User: A tyrosine sits on a loop of bacterial translation initiation factor IF-1, beside a patch of strands bearing leucines, a histidine and basic side chains. How does this 71-residue minibinder meet that site?

Target: MQKRDEIEIEGKVIDVLPNTLFRVEIEKSLDVPELVGRVILCHISGKMRMHYIRLLEGDRVRAEMSPKYDLDKGRITFRLK

Starting binder: QYYSPFFAKYRPIFLIIYEYWKKNPGKTLREVFKEVLEEDEEARRIFEEYGDKDQLFALLIAFVDDIEEEQ

Predicted starting complex, target first:
């Protein structure tokens, strides 16, 4: 399923939480620049989970936000270097 | 990294929320989450045991996302 209203951001993991949740501080949001500086609560994508990707505080990530779910939640889709 | 086995207690309620959300395309997932908790005392009690409602809602989003990614 493709969703054209998803907002792509890049950010840094600032907190590792139980149950594979992460707080991400947004550092880059080209489509919605006012999001920069916000902290959102993210889960990881099914692909990342299937590949056993591990995230730690300080890691940089790409994530997607979907306003139809909530305005401060996201899905991490890729670990950046 | 993964959902732990203890989520077995929340999964039936997540399914109820998901099915209700699918039947009500004009509502957001957060609206449905709130409505189920208002109308279902047992669901509310179980969710209160979790503690952090915002994190629980994020887990609901992850649950919904997993279902829709597998399609």
């Amino acid at each position: 399923m493709q969703k054209r209203d998803e907002i792509e951001i890049e950010g840094k993991v600032i907190d590792v939480l139980p149950n594979t949740l992460f707080r991400v501080e947004i550092e880059k949001s080209l489509d919605v620049p006012e999001l920069v500086g916000r902290v959102i609560l993210c889960h990881i994508s099914g692909k990342m989970r299937m590949h056993y990707i591990r995230l730690l505080e300080g890691d940089r990530v790409r994530a997607e936000m979907s306003p139809k779910y909530d305005l401060d939640k996201g899905r991490i889709t890729f670990r950046l270097k | 990294q993964y959902y732990s086995p203890f989520f077995a207690k929340y999964r039936p309620i997540f399914l109820i929320i998901y099915e209700y959300w699918k039947k009500n395309p004009g509502k957001t997932l957060r609206e449905v989450f709130k409505e189920v908790l208002e109308e279902d005392e047992e669901a509310r009690r179980i969710f209160e045991e979790y503690g952090d409602k915002d994190q629980l809602f994020a887990l609901l989003i992850a649950f919904v996302d997993d279902i829709e990614e597998e399609q």

Advisor: That tyrosine, target Y69, touches binder W21, L29, I61 and V64, while binder helix 4 lies across target L21, L41, H43, K73 and R75. Every structure and binding verdict here is computed, not measured.

User: Is there any binding penalty from R30N?

Advisor: None is predicted, and no bonus either. This helix 2 position trades a salt bridge with target D70 for a hydrogen bond, and no longer puts positive charge near target K73. Those effects may cancel. The starting design remains the running best.

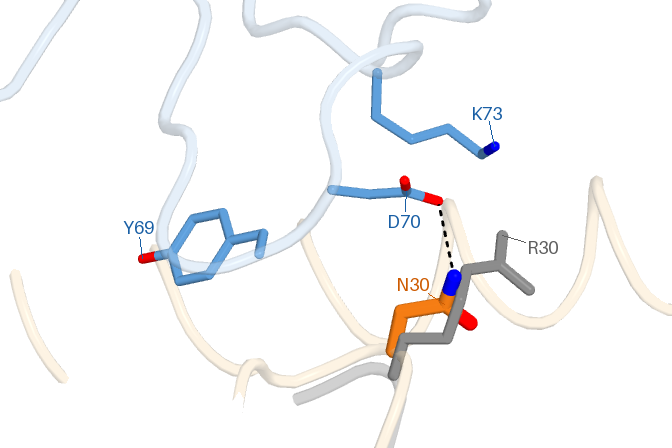
R30N near target Y69, D70 and K73, with the old side chain gray, the new one orange and target residues blue. Throughout, dashed lines are the polar contacts of just the one model drawn; only those that persist from model to model count as bonds in the text.

User: Tell me plainly whether Q55A helps or harms binding.

Advisor: Neither, by the prediction. On helix 4, glutamine rests against target L21, whereas alanine only grazes L21 and L41. That packing seems dispensable, but the mutation is not kept.

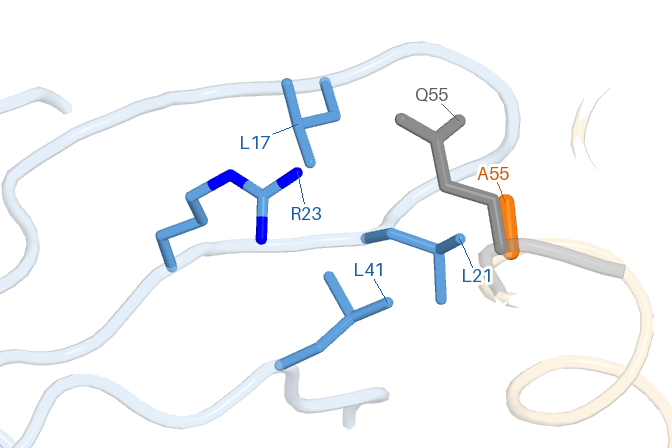
Q55A beside target L17, L21, R23 and L41.

User: Is binding gained or reduced with D66E?

Advisor: Neither; predicted binding is about the same. The longer acid on helix 4 loses the salt bridge to target R49, suggesting that this pair contributes little. Binder D66 stays.

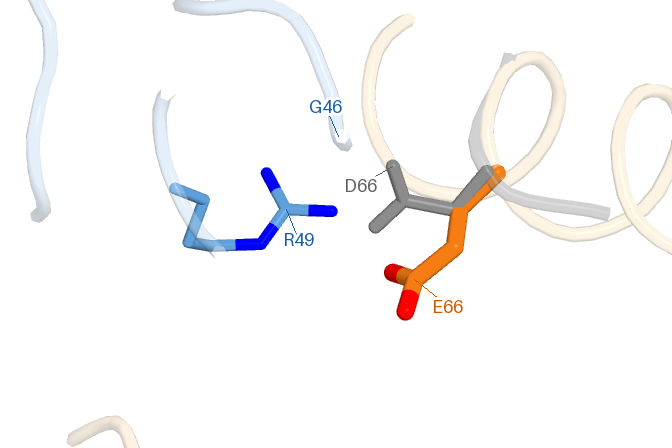
D66E with target G46 and R49.

User: Where does the A62P/D65L mutant land relative to the running best?

Advisor: Below it in the predictions. Proline still touches target H43, but leucine gives up the aspartate's hydrogen bond to H43 and salt bridge to target R75, meeting target Y69 instead. Proline may also distort helix 4, so either mutation could be responsible.

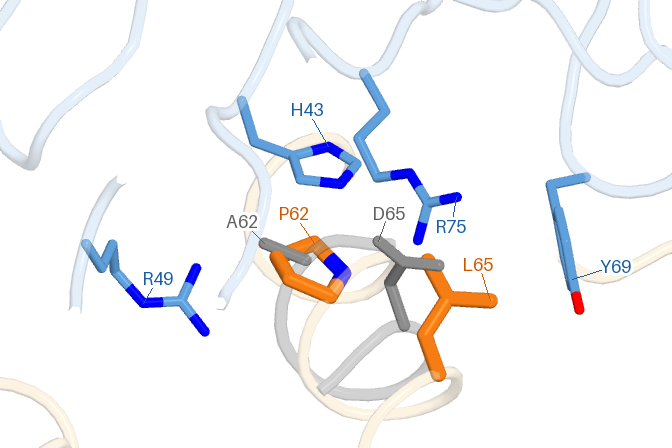
A62P/D65L among target H43, R49, Y69 and R75.

User: Would D54S/A62L strengthen the binder's grip?

Advisor: No, the predicted grip is far weaker, and no reliable bound arrangement emerges. Serine removes the charge that pairs with target K73, and leucine may be too bulky where alanine meets target H43. Their effects cannot be separated.

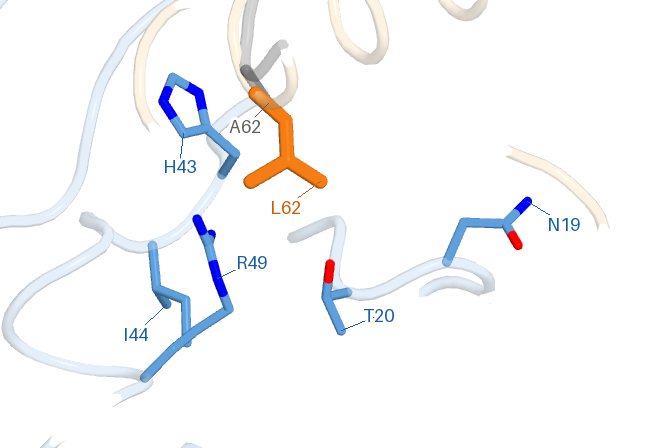
A62L near target N19, T20, H43, I44 and R49.

User: Does F6L leave binding intact?

Advisor: Yes, and it improves predicted binding. Both side chains touch target N19 from helix 1. Elsewhere, binder T28 meets target K68 and binder R30 and D65 gain hydrogen bonds to target Y69, while binder A58 loses target K73. The smaller residue may let the binder settle differently. F6L is carried forward.

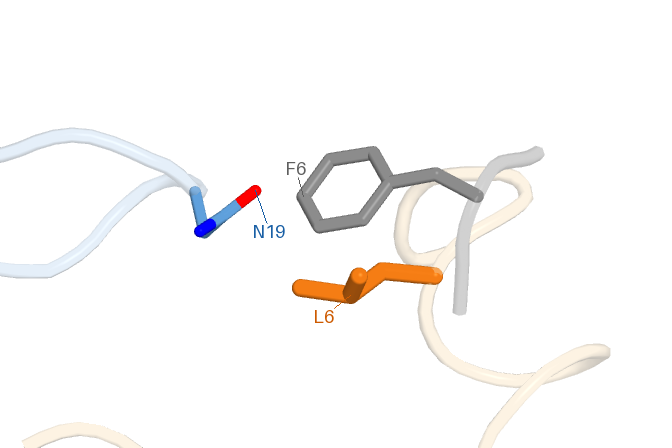
F6L next to target N19.

User: Does Y2S/W21F carry a binding penalty?

Advisor: None; it's a predicted bonus. Binder loop position 2 loses a glancing contact with target R49, and the smaller ring on helix 1 keeps target Y69 but releases K68. Binder E68 gains a hydrogen bond to target Y69, and binder A58 regains target K73. Neither mutation can take sole credit, and both join the running best.

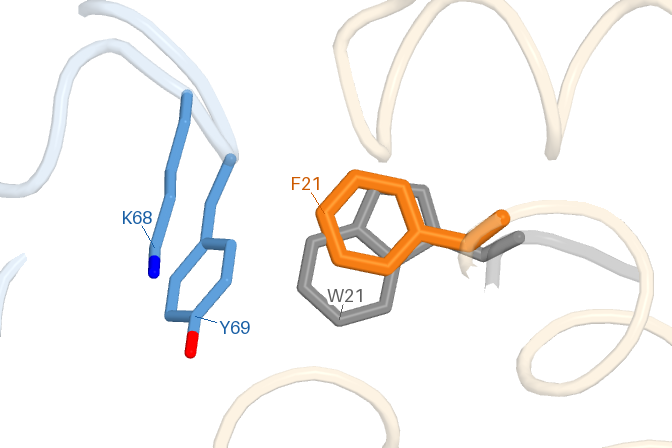
W21F beside target K68 and Y69.

User: Does L59P help or harm?

Advisor: It harms predicted binding severely. Leucine lies against target L21, whereas the mutant cannot be placed with confidence. Proline lacks a backbone amide hydrogen and probably disrupts helix 4.

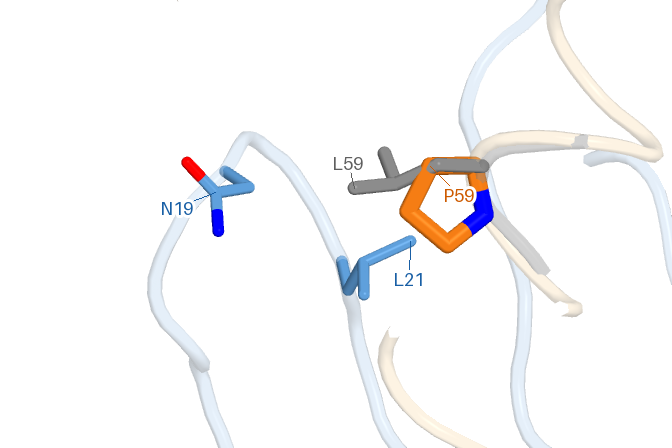
L59P with target N19 and L21.

User: Do we gain or lose binding with D54R?

Advisor: Predicted binding falls sharply. The helix 4 aspartate forms a salt bridge with target K73, while arginine only skims K73 and L41. Reversing the charge plausibly turns attraction into repulsion.

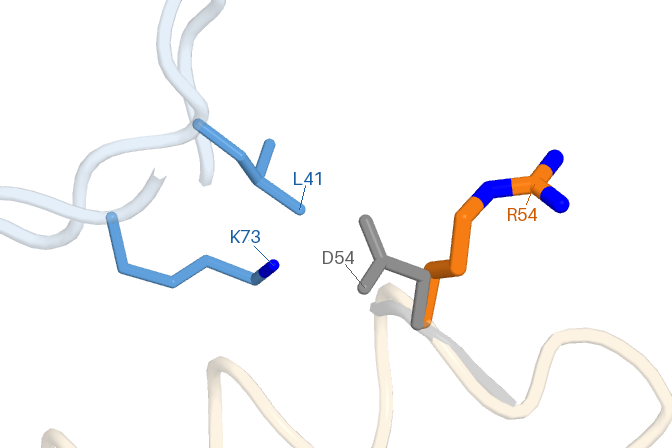
D54R near target L41 and K73.

User: How does Y3F compare with the running best?

Advisor: It is predicted to fall below it. In the running best, this helix 1 tyrosine hydrogen-bonds to the backbone of target T20 and I44 and nestles against T20, H43 and R49. Phenylalanine keeps no lasting contact, suggesting that the hydroxyl holds the ring in place.

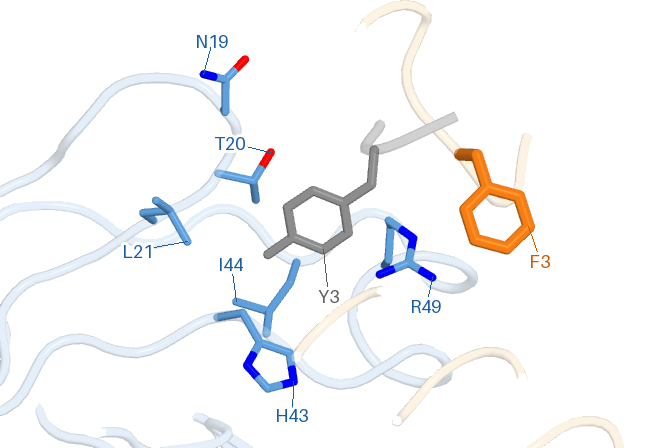
Y3F among target N19, T20, L21, H43, I44 and R49.

User: Would I16K/A58V tighten the grip?

Advisor: No, the modelled grip weakens. Helix 1 position 16 makes no stable target contact either way. On helix 4, valine keeps target L41 and K73 but exchanges L21 for H43. Its branched side chain may crowd this spot, though the lysine could also affect the binder's fold.

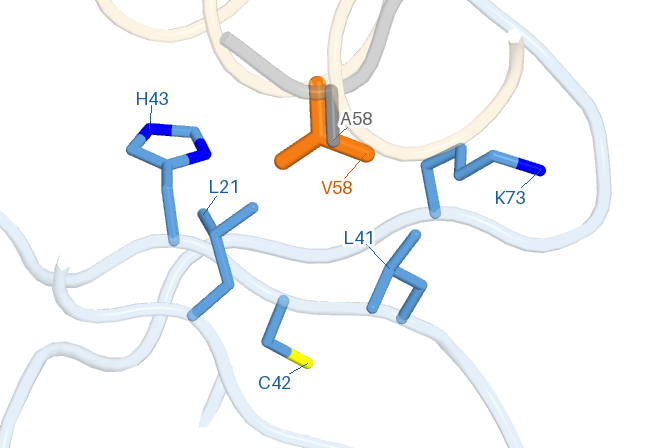
A58V with target L21, L41, C42, H43 and K73.

User: Does binding survive F57M/L59V?

Advisor: Yes, essentially untouched in the prediction. On helix 4, methionine keeps target K73 but loses D70, and valine scarcely reaches target L21. A new salt bridge from binder R30 to target D72 may help compensate. Neither mutation is kept.

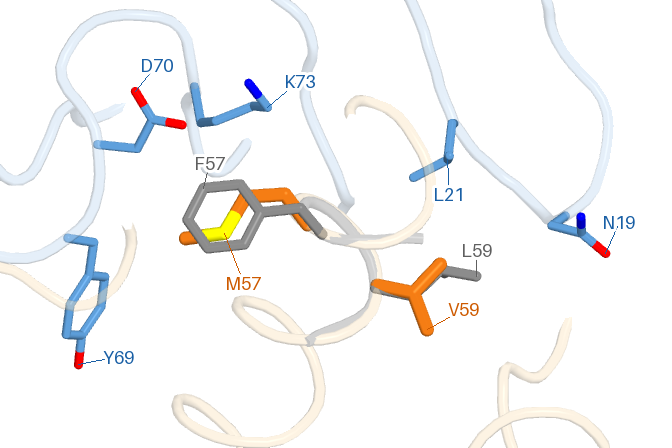
F57M/L59V near target N19, L21, Y69, D70 and K73.

User: Any binding cost to Y3N?

Advisor: None is predicted, nor any gain, so binder Y3 stays. Like phenylalanine, asparagine loses the tyrosine's hydrogen bonds and packing. Binder I61 picks up target H43 and binder E69 pairs with target R75, but other contacts vanish. The contacts don't clearly explain why asparagine fares better than phenylalanine.

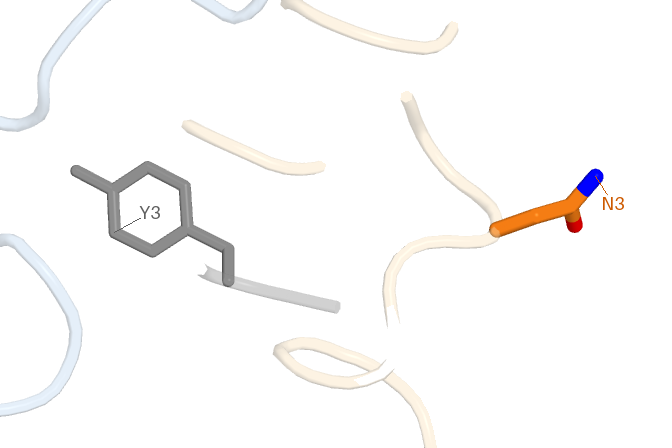
Y3N, with the old binder laid onto the new pose.

User: Plainly, is A58E helpful or harmful?

Advisor: Very harmful to predicted binding. Glutamate retains target L21, L41 and K73, adds C42 and hydrogen-bonds to H43, while binder D65 loses its bond to target Y69. Burying a larger, charged group beside leucines probably costs more than the added contacts repay.

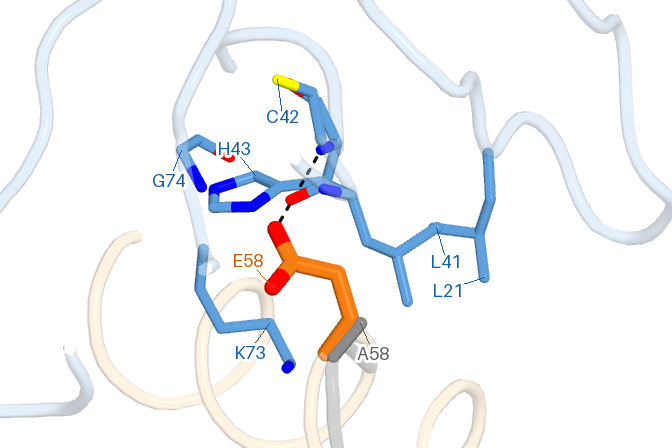
A58E among target L21, L41, C42, H43, K73 and G74.

User: Does binding rise or fall with K27Q/Y50S?

Advisor: It is predicted to fall. Binder loop position 27 only brushes target K68 either way, while serine on helix 3 loses the tyrosine's hydrogen bond to target N19. That loss is a plausible cause, though no mutant isolates it.

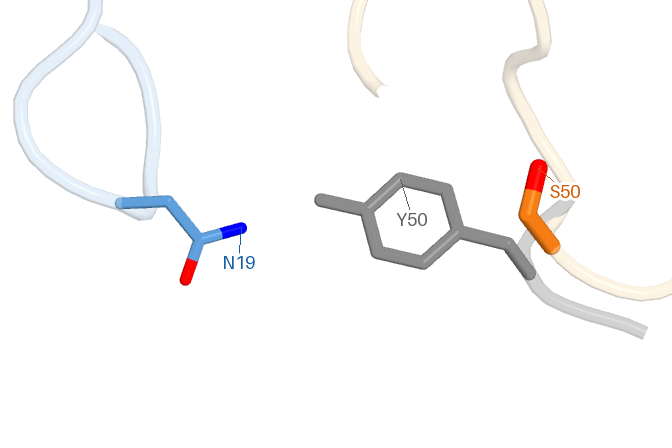
Y50S beside target N19.

User: Where does D54P stand against the running best?

Advisor: Far below it in predicted binding, with no dependable placement on the target. Proline cannot form the aspartate's salt bridge to target K73, and it may also strain the backbone.

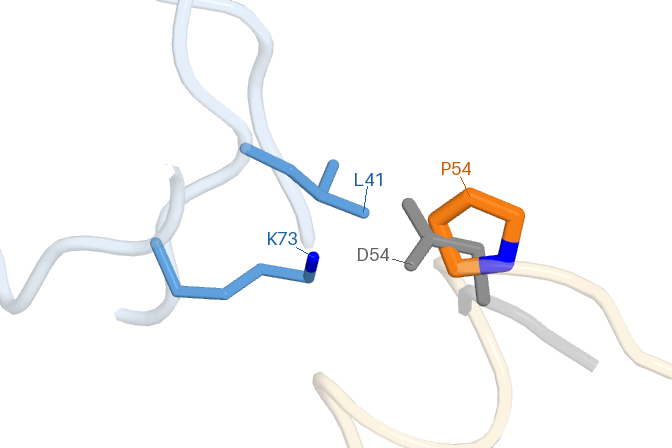
D54P with target L41 and K73.

User: Would D65W give a firmer hold?

Advisor: Yes, it strengthens predicted binding. The helix 4 aspartate's hydrogen bonds to target H43 and Y69 and salt bridge to R75 disappear, but tryptophan lies against those residues and reaches target E6, E64, M65 and S66. Binder E69 now pairs with target R75. Broad ring packing seems to outweigh the lost polar bonds, and D65W is carried forward.

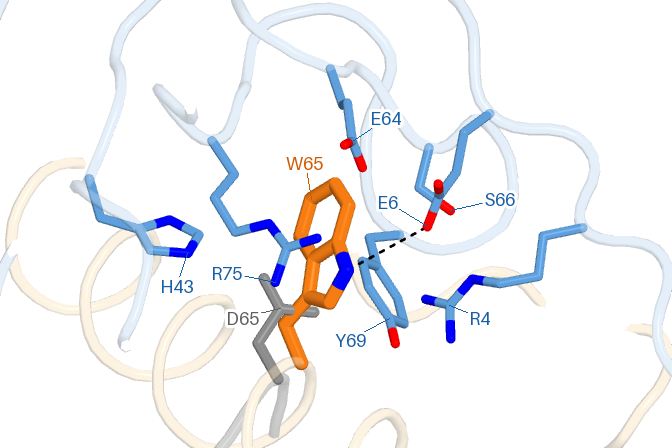
D65W among target R4, E6, H43, E64, S66, Y69 and R75.

User: Is binding preserved with D54E/E69D?

Advisor: Yes, predicted binding is about the same. These helix 4 acids keep their salt bridges to target K73 and R75, though they now sit near like charges, target D70 and E6 respectively. The running best stands.

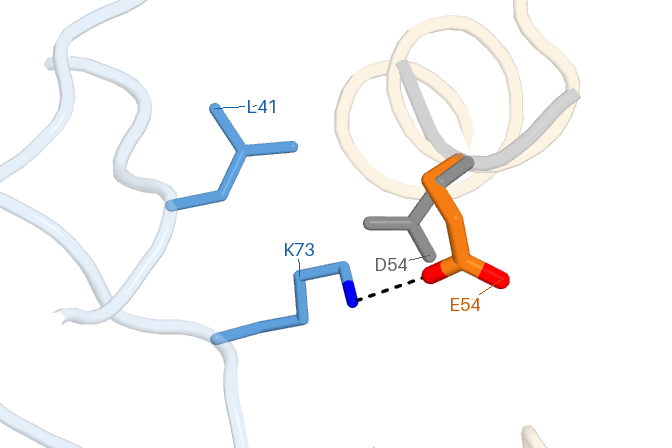
D54E near target L41 and K73.

User: Which design is best overall?

Advisor: The one carrying Y2S/F6L/W21F/D65W. It is predicted to bind far better than the start, with a confidently modelled interface.

Final binder: QSYSPLFAKYRPIFLIIYEYFKKNPGKTLREVFKEVLEEDEEARRIFEEYGDKDQLFALLIAFVWDIEEEQ

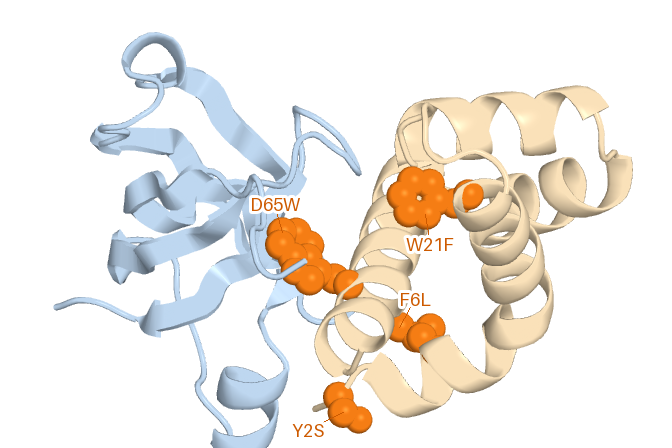
The final complex, with the target pale blue, the binder pale orange and side chains that differ from the start as orange spheres.

User: What does this target want from a binder?

Advisor: The predictions favor an interface carried by helix 4: an acid at 54 facing target K73, a small alanine at 58 against target L21 and L41, and tryptophan at 65 spanning target H43, Y69 and R75. Binder F21, L29, I61 and V64 give target Y69 hydrophobic surroundings. Near target N19 and T20, the favored design has leucine at 6 and hydrogen-bonding tyrosines at 3 and 50, although asparagine is tolerated at 3. Binder positions 30, 55 and 66 appear more forgiving.

The predictions argue against proline in helix 4, positive charge at 54, bulk or charge at 58, and phenylalanine at 3. Alanine looks safest at 62, though that evidence comes only from paired mutations.